Fitting a Helical Minibinder to a Tetratricopeptide Repeat Protein

A binder for this site had to cover greasy side chains without stranding the charged and polar groups that lay among them. The target, a tetratricopeptide repeat protein from Cyanophyceae, presented a helical surface of this mixed kind and a leucine-rich C-terminal segment. Nothing was tested at the bench: all structures and effects on binding described here were computed.

Target sequence: MKVPFAAQERARGHLQRAQEQFKMKRYNEAVAELRDAIKNDPTQSEYHAWMAKVNLAKGLVGMAAISVRQALQINSQDALALECQKLVEAKADQKPPAKPEKPGLGGLLSRKLF

Starting binder, 93 residues: SSEIIKKFRKKLEKVFKDNEDNKELLEAGEKFIIEFLEYEESEFIKEKGKKEDGKISIEEFYRLFEKRLDEVEDSIEDDLEFFKKLYLETENN

The predicted pose of the binder on its target:
């Protein structure tokens, strides 16, 4: 329903800090601030669009995709979300190396740490 | 190592316990965790390359990486819960 003014103000503060963290490439910190922005004001597509942008920078394509979907459900004309949508689609077309591996945390550790 | 695998398998089980029959959600959650761990590993490699000048063994690297993951454990769980919530809210039937 209607979000209280104080919560709207807190949410905008969280976005501002997230944007500053993003500029410093502190992506985990930016994500945490955006979660708090969304918690305080879930009606703003901009917060979800920024969540997609940050997660794309982290390579978390799945999280970016659902963030884009949520942003566009709130505002189908959100320019940042539409831009992120194109990037999500481009990354989804990338193939894994030579042989796809089964889902599993063990596969990640074998490929990436050795 | 096996302790990292065990820890994150338990987190997947904890977060998705009420959705055990939703295979697509479970696969998406596992992929999210894999992507998150790849990001953390990449950042840890960069950090260690700057400080250690490439002198740590593979065994020491894993030990330190495991400790790094302990430091971000709550953040990973929060992200996974947020992922689950949005996935379920945005998934069209």
């Amino acid at each position: 329903m209607k979000v209280p003014f104080a919560a709207q103000e807190r949410a905008r503060g969280h976005l501002q800090r997230a944007q500053e963290q993003f500029k410093m490439k502190r992506y985990n910190e930016a994500v945490a601030e955006l979660r708090d922005a969304i918690k305080n004001d879930p009606t703003q597509s901009e917060y979800h669009a920024w969540m997609a942008k940050v997660n794309l920078a982290k390579g978390l394509v799945g999280m970016a995709a659902i963030s884009v979907r949520q942003a566009l459900q709130i505002n189908s004309q959100d320019a940042l979300a539409l831009e992120c949508q194109k990037l999500v689609e481009a990354k989804a077309d990338q193939k894994p190396p030579a042989k796809p591996e089964k889902p599993g945390l063990g596969g990640l550790l074998s490929r990436k740490l050795f | 190592s096996s302790e990292i695998i065990k820890k994150f398998r338990k987190k997947l089980e904890k977060v998705f316990k009420d959705n055990e029959d939703n295979k697509e959600l479970l696969e998406a959650g596992e992929k999210f965790i894999i992507e998150f761990l790849e990001y953390e590993e990449s950042e840890f490699i960069k950090e260690k390359g700057k400080k250690e000048d490439g002198k740590i063994s593979i065994e020491e690297f894993y030990r330190l990486f495991e400790k790094r993951l302990d430091e971000v454990e709550d953040s990973i769980e929060d992200d996974l819960e947020f992922f689950k919530k949005l996935y379920l809210e945005t998934e069209n039937n």

In the starting model, binder F32 on helix 2 lay against target L60 and M63, while F82, F83 and L86 on helix 3 covered a patch around target M63 and I66. Binder D78 and D79 formed salt bridges with target R35. Each design was compared with the template, meaning the best design up to that point. Substitutions always refer to the binder.

Y62F/F83L/L86D was predicted to be strongly detrimental to binding. In the template, binder Y62 had rested on target L113, F83 on target M63 and I66, and L86 on target I66 and Q70. The variant could not be placed with confidence. Shrinking a ring and putting a carboxylate beside target I66 may both have eroded the hydrophobic patch, but their effects could not be separated.

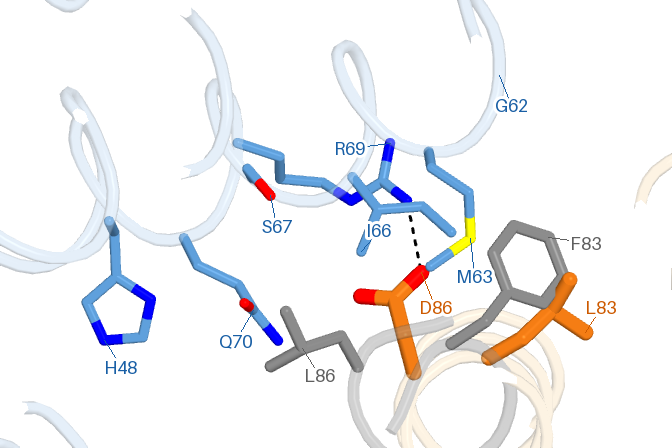
L86D and F83L near target M63, I66 and Q70, with old side chains gray, new ones orange and target residues blue. Dashes in these pictures mark polar contacts in a single prediction; a bond that most other predictions lack is treated as absent in the text.

Consider E30K/F32V/L86D, which greatly worsened predicted binding. Binder E30 had made no lasting contact, whereas F32 had covered target L60 and M63, a reach that valine would struggle to match. Again no reliable complex emerged. The recurrence of L86D cast suspicion on a charge beside target I66, without proving it responsible.

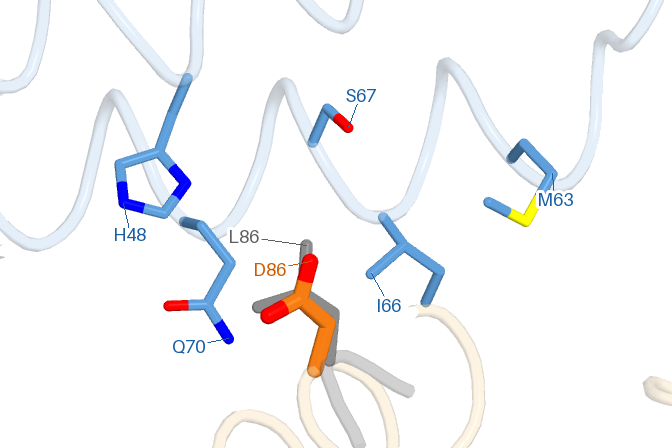
L86D beside target M63, I66, S67 and Q70.

S75E/D78K amounted to an upgrade in modelled binding. Binder S75 had only grazed target R35, but the longer, negatively charged E75 formed a salt bridge with it. K78 gave up the bridge made by D78, so the acidic partner effectively moved one helical turn. Binder L12 also gained contact with target F114, and E41 with target L105. The new position may have suited the arginine better, although neither substitution was tested alone. This design became the template.

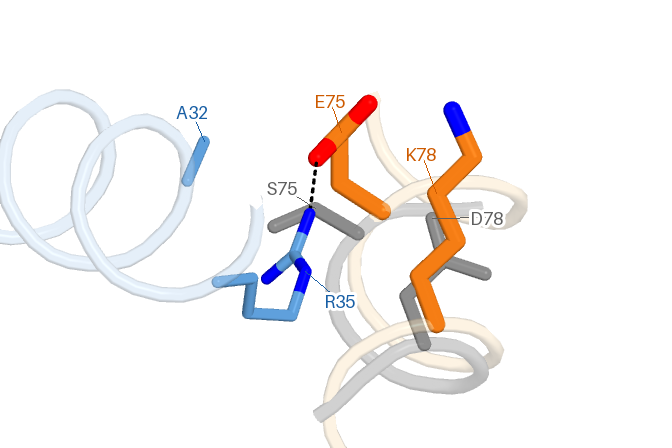
S75E and D78K with target A32 and R35.

E41N/F83W/N93D was expected to harm binding severely. Binder E41 had lain against target L105 and hydrogen-bonded to its backbone, whereas N41 only brushed target L113. W83 kept target M63 but lost I66, and D93 lost a faint contact with target Q73. The binder shifted, giving up further contacts with target L60, L113 and F114. One plausible reading was that tryptophan was too bulky for the space phenylalanine had filled.

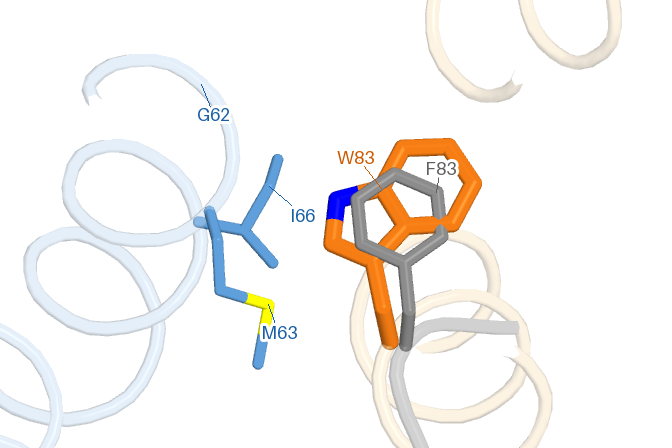
F83W near target G62, M63 and I66.

E30D/I58E left predicted binding about where it was. In this template, binder E30 touched target K112 and L113 and hydrogen-bonded to the L113 backbone. D30 preserved these interactions and added target F114. Binder I58 had no stable contact, and E58 merely skimmed target P103 and G104, while Y62 gained contact with target G104. The shorter acid at position 30 appeared adequate, but the template was retained.

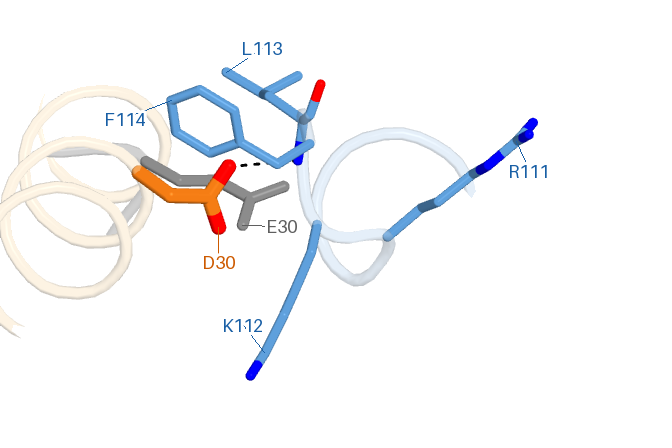
E30D alongside target R111, K112, L113 and F114.

R9D/L12P/F82M was a major downgrade in the model. Binder R9 and L12 had held target L113, R9 partly through a hydrogen bond to its backbone, and L12 also touched target F114. F82 had nestled among target R35, I38, M51 and M63. The binder moved: D9 now hydrogen-bonded to the target backbone from Y27 to E29, P12 lost contact, and M82 only grazed target P103. Proline probably disturbed helix 1, and methionine lacked the broad face of the ring. The new hydrogen bonds evidently did not compensate.

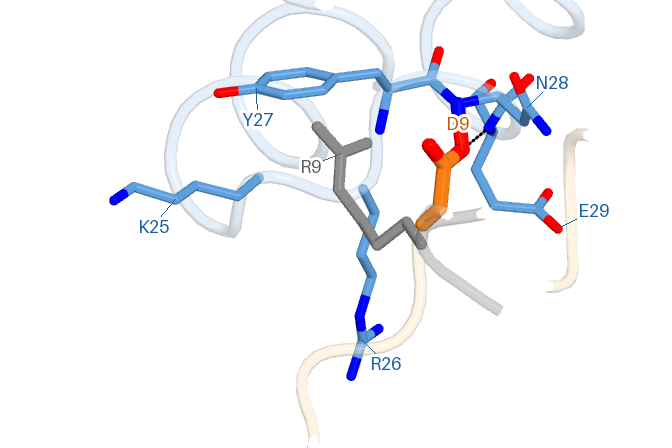
R9D near target R26, Y27, N28 and E29, with the old binder laid onto the new pose.

E30K/F82E was also predicted to be highly detrimental. Binder K30 touched target F114 but lost the contacts of E30 with target K112 and L113. E82 formed a salt bridge with target R35 but abandoned I38, M51 and M63, and helix 2 lost contacts with target L60 and Y27. An extra ion pair seemed a poor exchange for a filled hydrophobic pocket, though placing lysine near target K112 may have contributed.

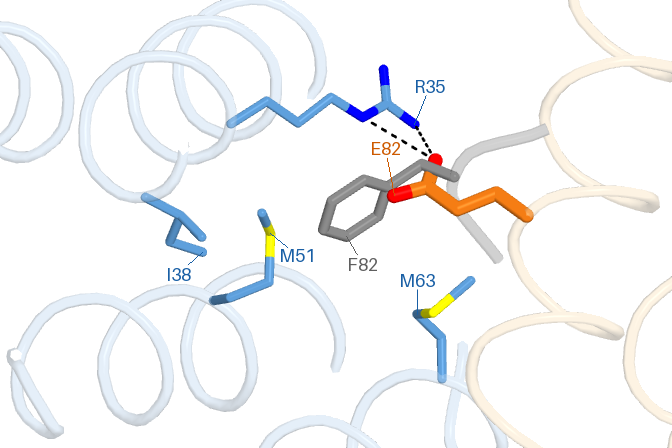
F82E among target R35, I38, M51 and M63.

Take Y39F/E41D/Y62I, which sharply worsened computed binding. Binder Y39 had lain against target Y27 and K58, E41 against target L105, and Y62 against target L105 and L108. The substitutions removed a hydroxyl, shortened an acid and replaced a ring with a branched chain. Modest as each looked, together they left no trustworthy pose from which to identify the cause.

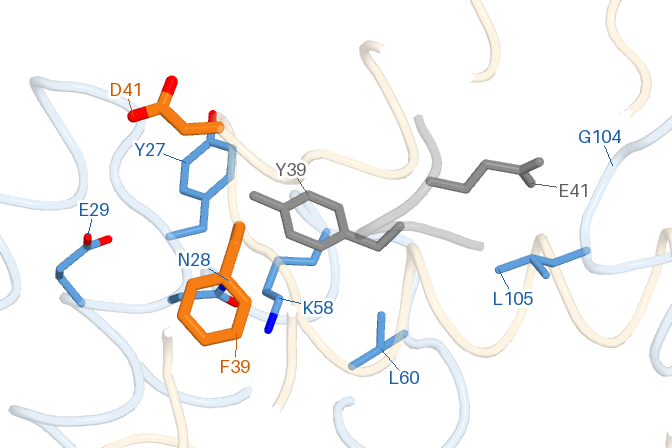
Y39F and E41D near target Y27, K58 and L105, with the variant laid onto the earlier design's pose.

E40A/N93F represented a large step down in predicted binding. Alanine could not make the hydrogen bond from binder E40 to target N28. F93, at the binder's C-terminus, settled against target Q73, which N93 had scarcely reached. The lost hydrogen bond was a plausible cause, but an exposed aromatic ring at the chain end might also have been unfavorable.

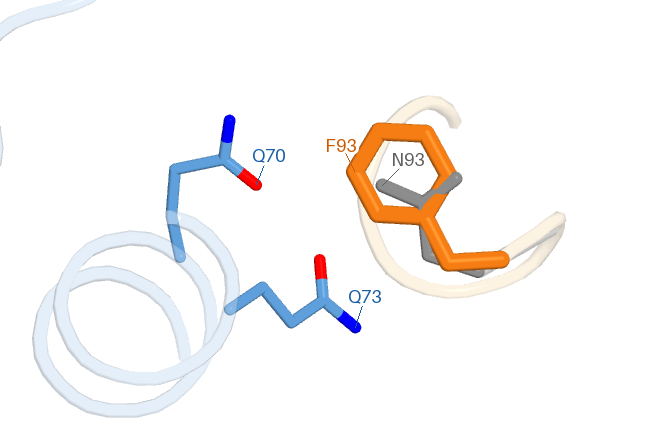
N93F beside target Q70 and Q73.

E35F/K78Q was expected to weaken binding greatly. Binder E35 had rested on target L60 and hydrogen-bonded to the backbone of target V61 and G62, while K78 only brushed target R35. The variant had no dependable placement. Backbone amides near the start of a helix are good partners for a carboxylate, and phenylalanine could not accept their hydrogen bonds, making E35F the likelier cause.

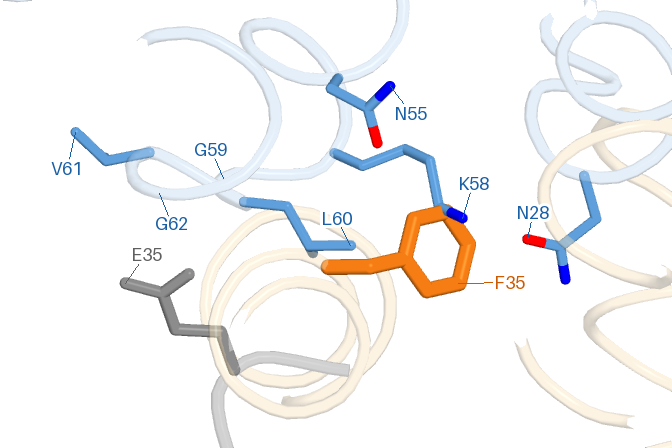
E35F near target L60, V61 and G62, with the variant laid onto the earlier design's pose.

Next consider I5L/E41L, which made little difference to modelled binding. Position 5 moved from target L108 and L109 to L113. L41 gave up the contact and backbone hydrogen bond with target L105 and lay against target L109 instead. The leucine-rich segment apparently offered alternative hydrophobic contacts of similar value. The template stood.

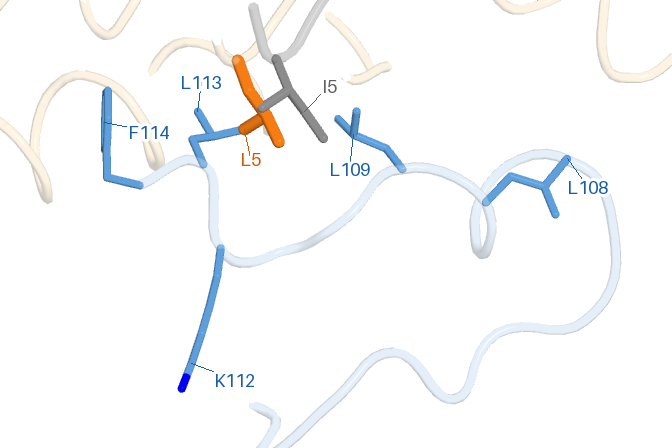
I5L with target L108, L109, K112, L113 and F114.

I34V/I58E/V72R counted as an upgrade in predicted binding. Binder I34 had touched target L109, whereas the smaller V34 sat against target G106 and S110. Position 58 had no stable contact before or after, and R72, unlike V72, just reached target N28. Binder I5 gained target L105 and L86 gained target S67, while F36 loosened from target L60. Valine may have let the C-terminal segment sit closer, but the contacts could not apportion the credit. All three substitutions entered the template.

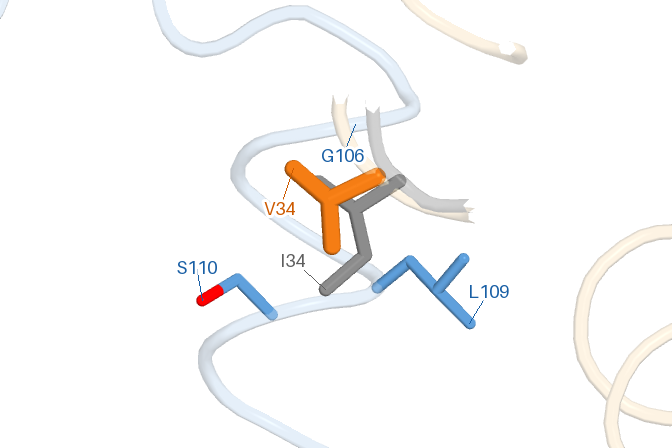
I34V against target G106, L109 and S110.

F32P/E41Q/E75I was predicted to be very damaging. Binder P32 kept target M63 but lost L60, Q41 traded target G104 and L105 for L109, and I75 lost the salt bridge to target R35. The binder shifted, and other contacts with the C-terminal segment were rearranged. A proline within helix 2 and the removal of an ion pair were both credible causes.

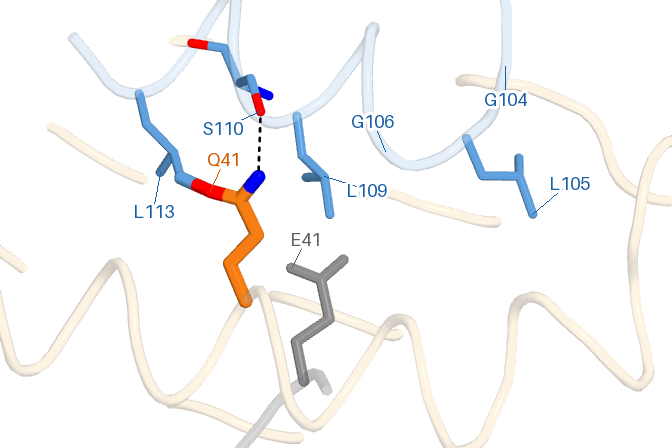
E41Q near target G104, L105 and L109.

F36Y/E41A tended to leave computed binding alone. Binder Y36, like F36, only skimmed target L60, and it also brushed target K58. A41 lost the backbone hydrogen bond and most of the contact with target L105, as binder I4 and I5 also let go of that leucine. Since both alanine and leucine had been tolerated at position 41, its hydrogen bond appeared dispensable. The poor predictions for designs with asparagine, aspartate or glutamine there may have owed more to their other substitutions. The template was kept.

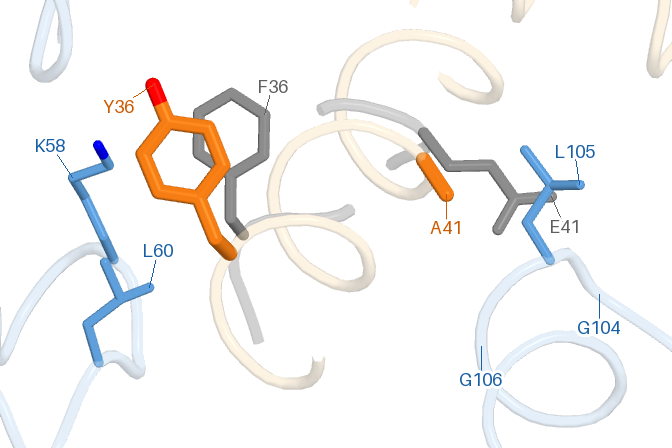
E41A and F36Y with target K58, L60, G104 and L105.

L86Q/T90S was roughly neutral in the model. Binder Q86 touched target M63 in place of I66, S67 and Q70. S90 kept target Q70, lost R69 and hydrogen-bonded through its backbone to target Q73. The binder shifted, losing contacts from R9 to target L113 and from K78 to target R35. Position 86 thus seemed able to accept a long, uncharged polar side chain, in contrast to the short, charged aspartate of earlier designs. Neither substitution was carried forward.

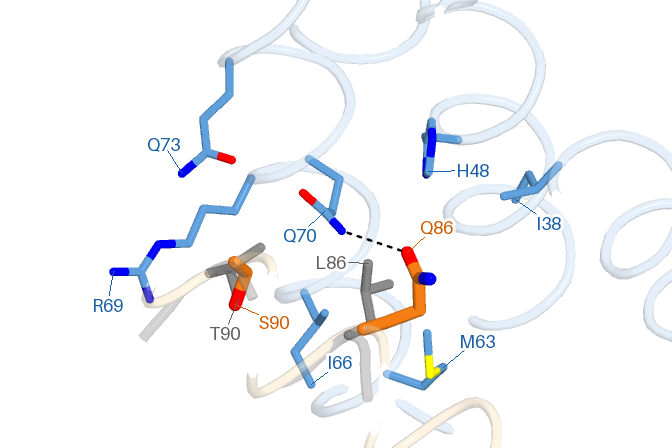
L86Q and T90S near target M63, I66, R69, Q70 and Q73.

I33K/F36M was expected to be strongly detrimental. Binder I33 had lain against target L109, and F36 had grazed target L60. Neither replacement made a lasting contact, and the binder adopted a different pose. A charged lysine would suit the leucine surface poorly, and both changes may also have disturbed the binder's own packing.

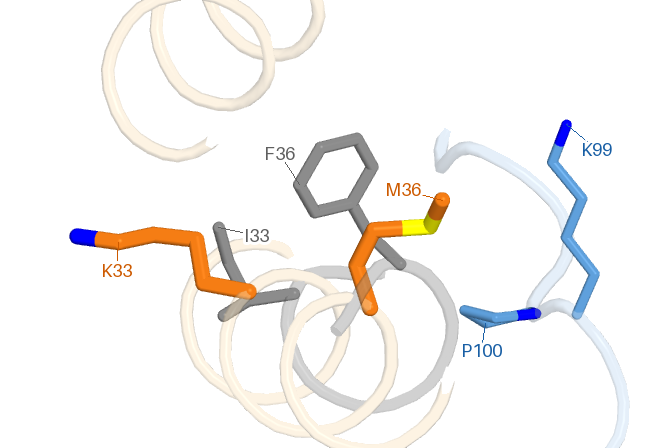
F36M and I33K with target K99 and P100, the old binder laid onto the new pose.

The best design overall carried I34V/I58E/V72R/S75E/D78K. It was predicted to bind far better than the starting binder, with a confidently modelled interface.

Final sequence: SSEIIKKFRKKLEKVFKDNEDNKELLEAGEKFIVEFLEYEESEFIKEKGKKEDGKISEEEFYRLFEKRLDEREDEIEKDLEFFKKLYLETENN

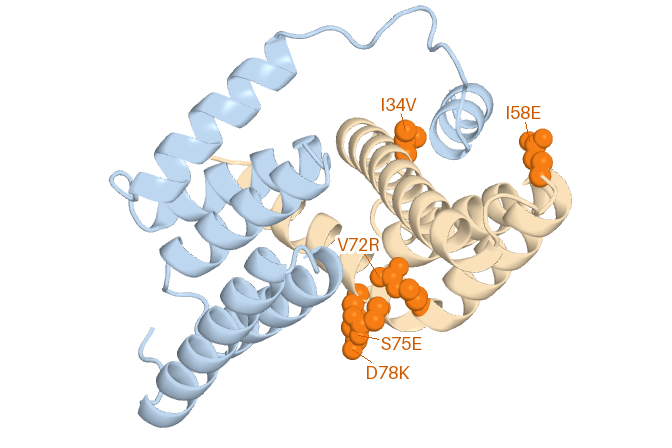
The final complex, with the target pale blue, the binder pale orange and side chains that differ from the start as orange spheres.

Taken together, the predictions favored a hydrophobic center secured by well-placed acids, although every design combined substitutions and so each positional preference remained an inference. The center called for phenylalanine at binder 32, 82 and 83, covering target I38, M51, L60, M63 and I66, with an uncharged residue at binder 86. The target's leucine-rich segment was best served by nonpolar side chains at binder 5, 33 and 37 and a compact valine at 34. Around these, the models favored binder E75 and D79 against target R35, E35 against the target V61 and G62 backbone, E40 against target N28, and an acid at binder 30 near target K112. Binder 41 and 58 allowed more freedom. The predictions argued against prolines within the helices, charges on the hydrophobic patches, resizing the central rings, and giving up the hydrogen bonds of binder E35 and E40.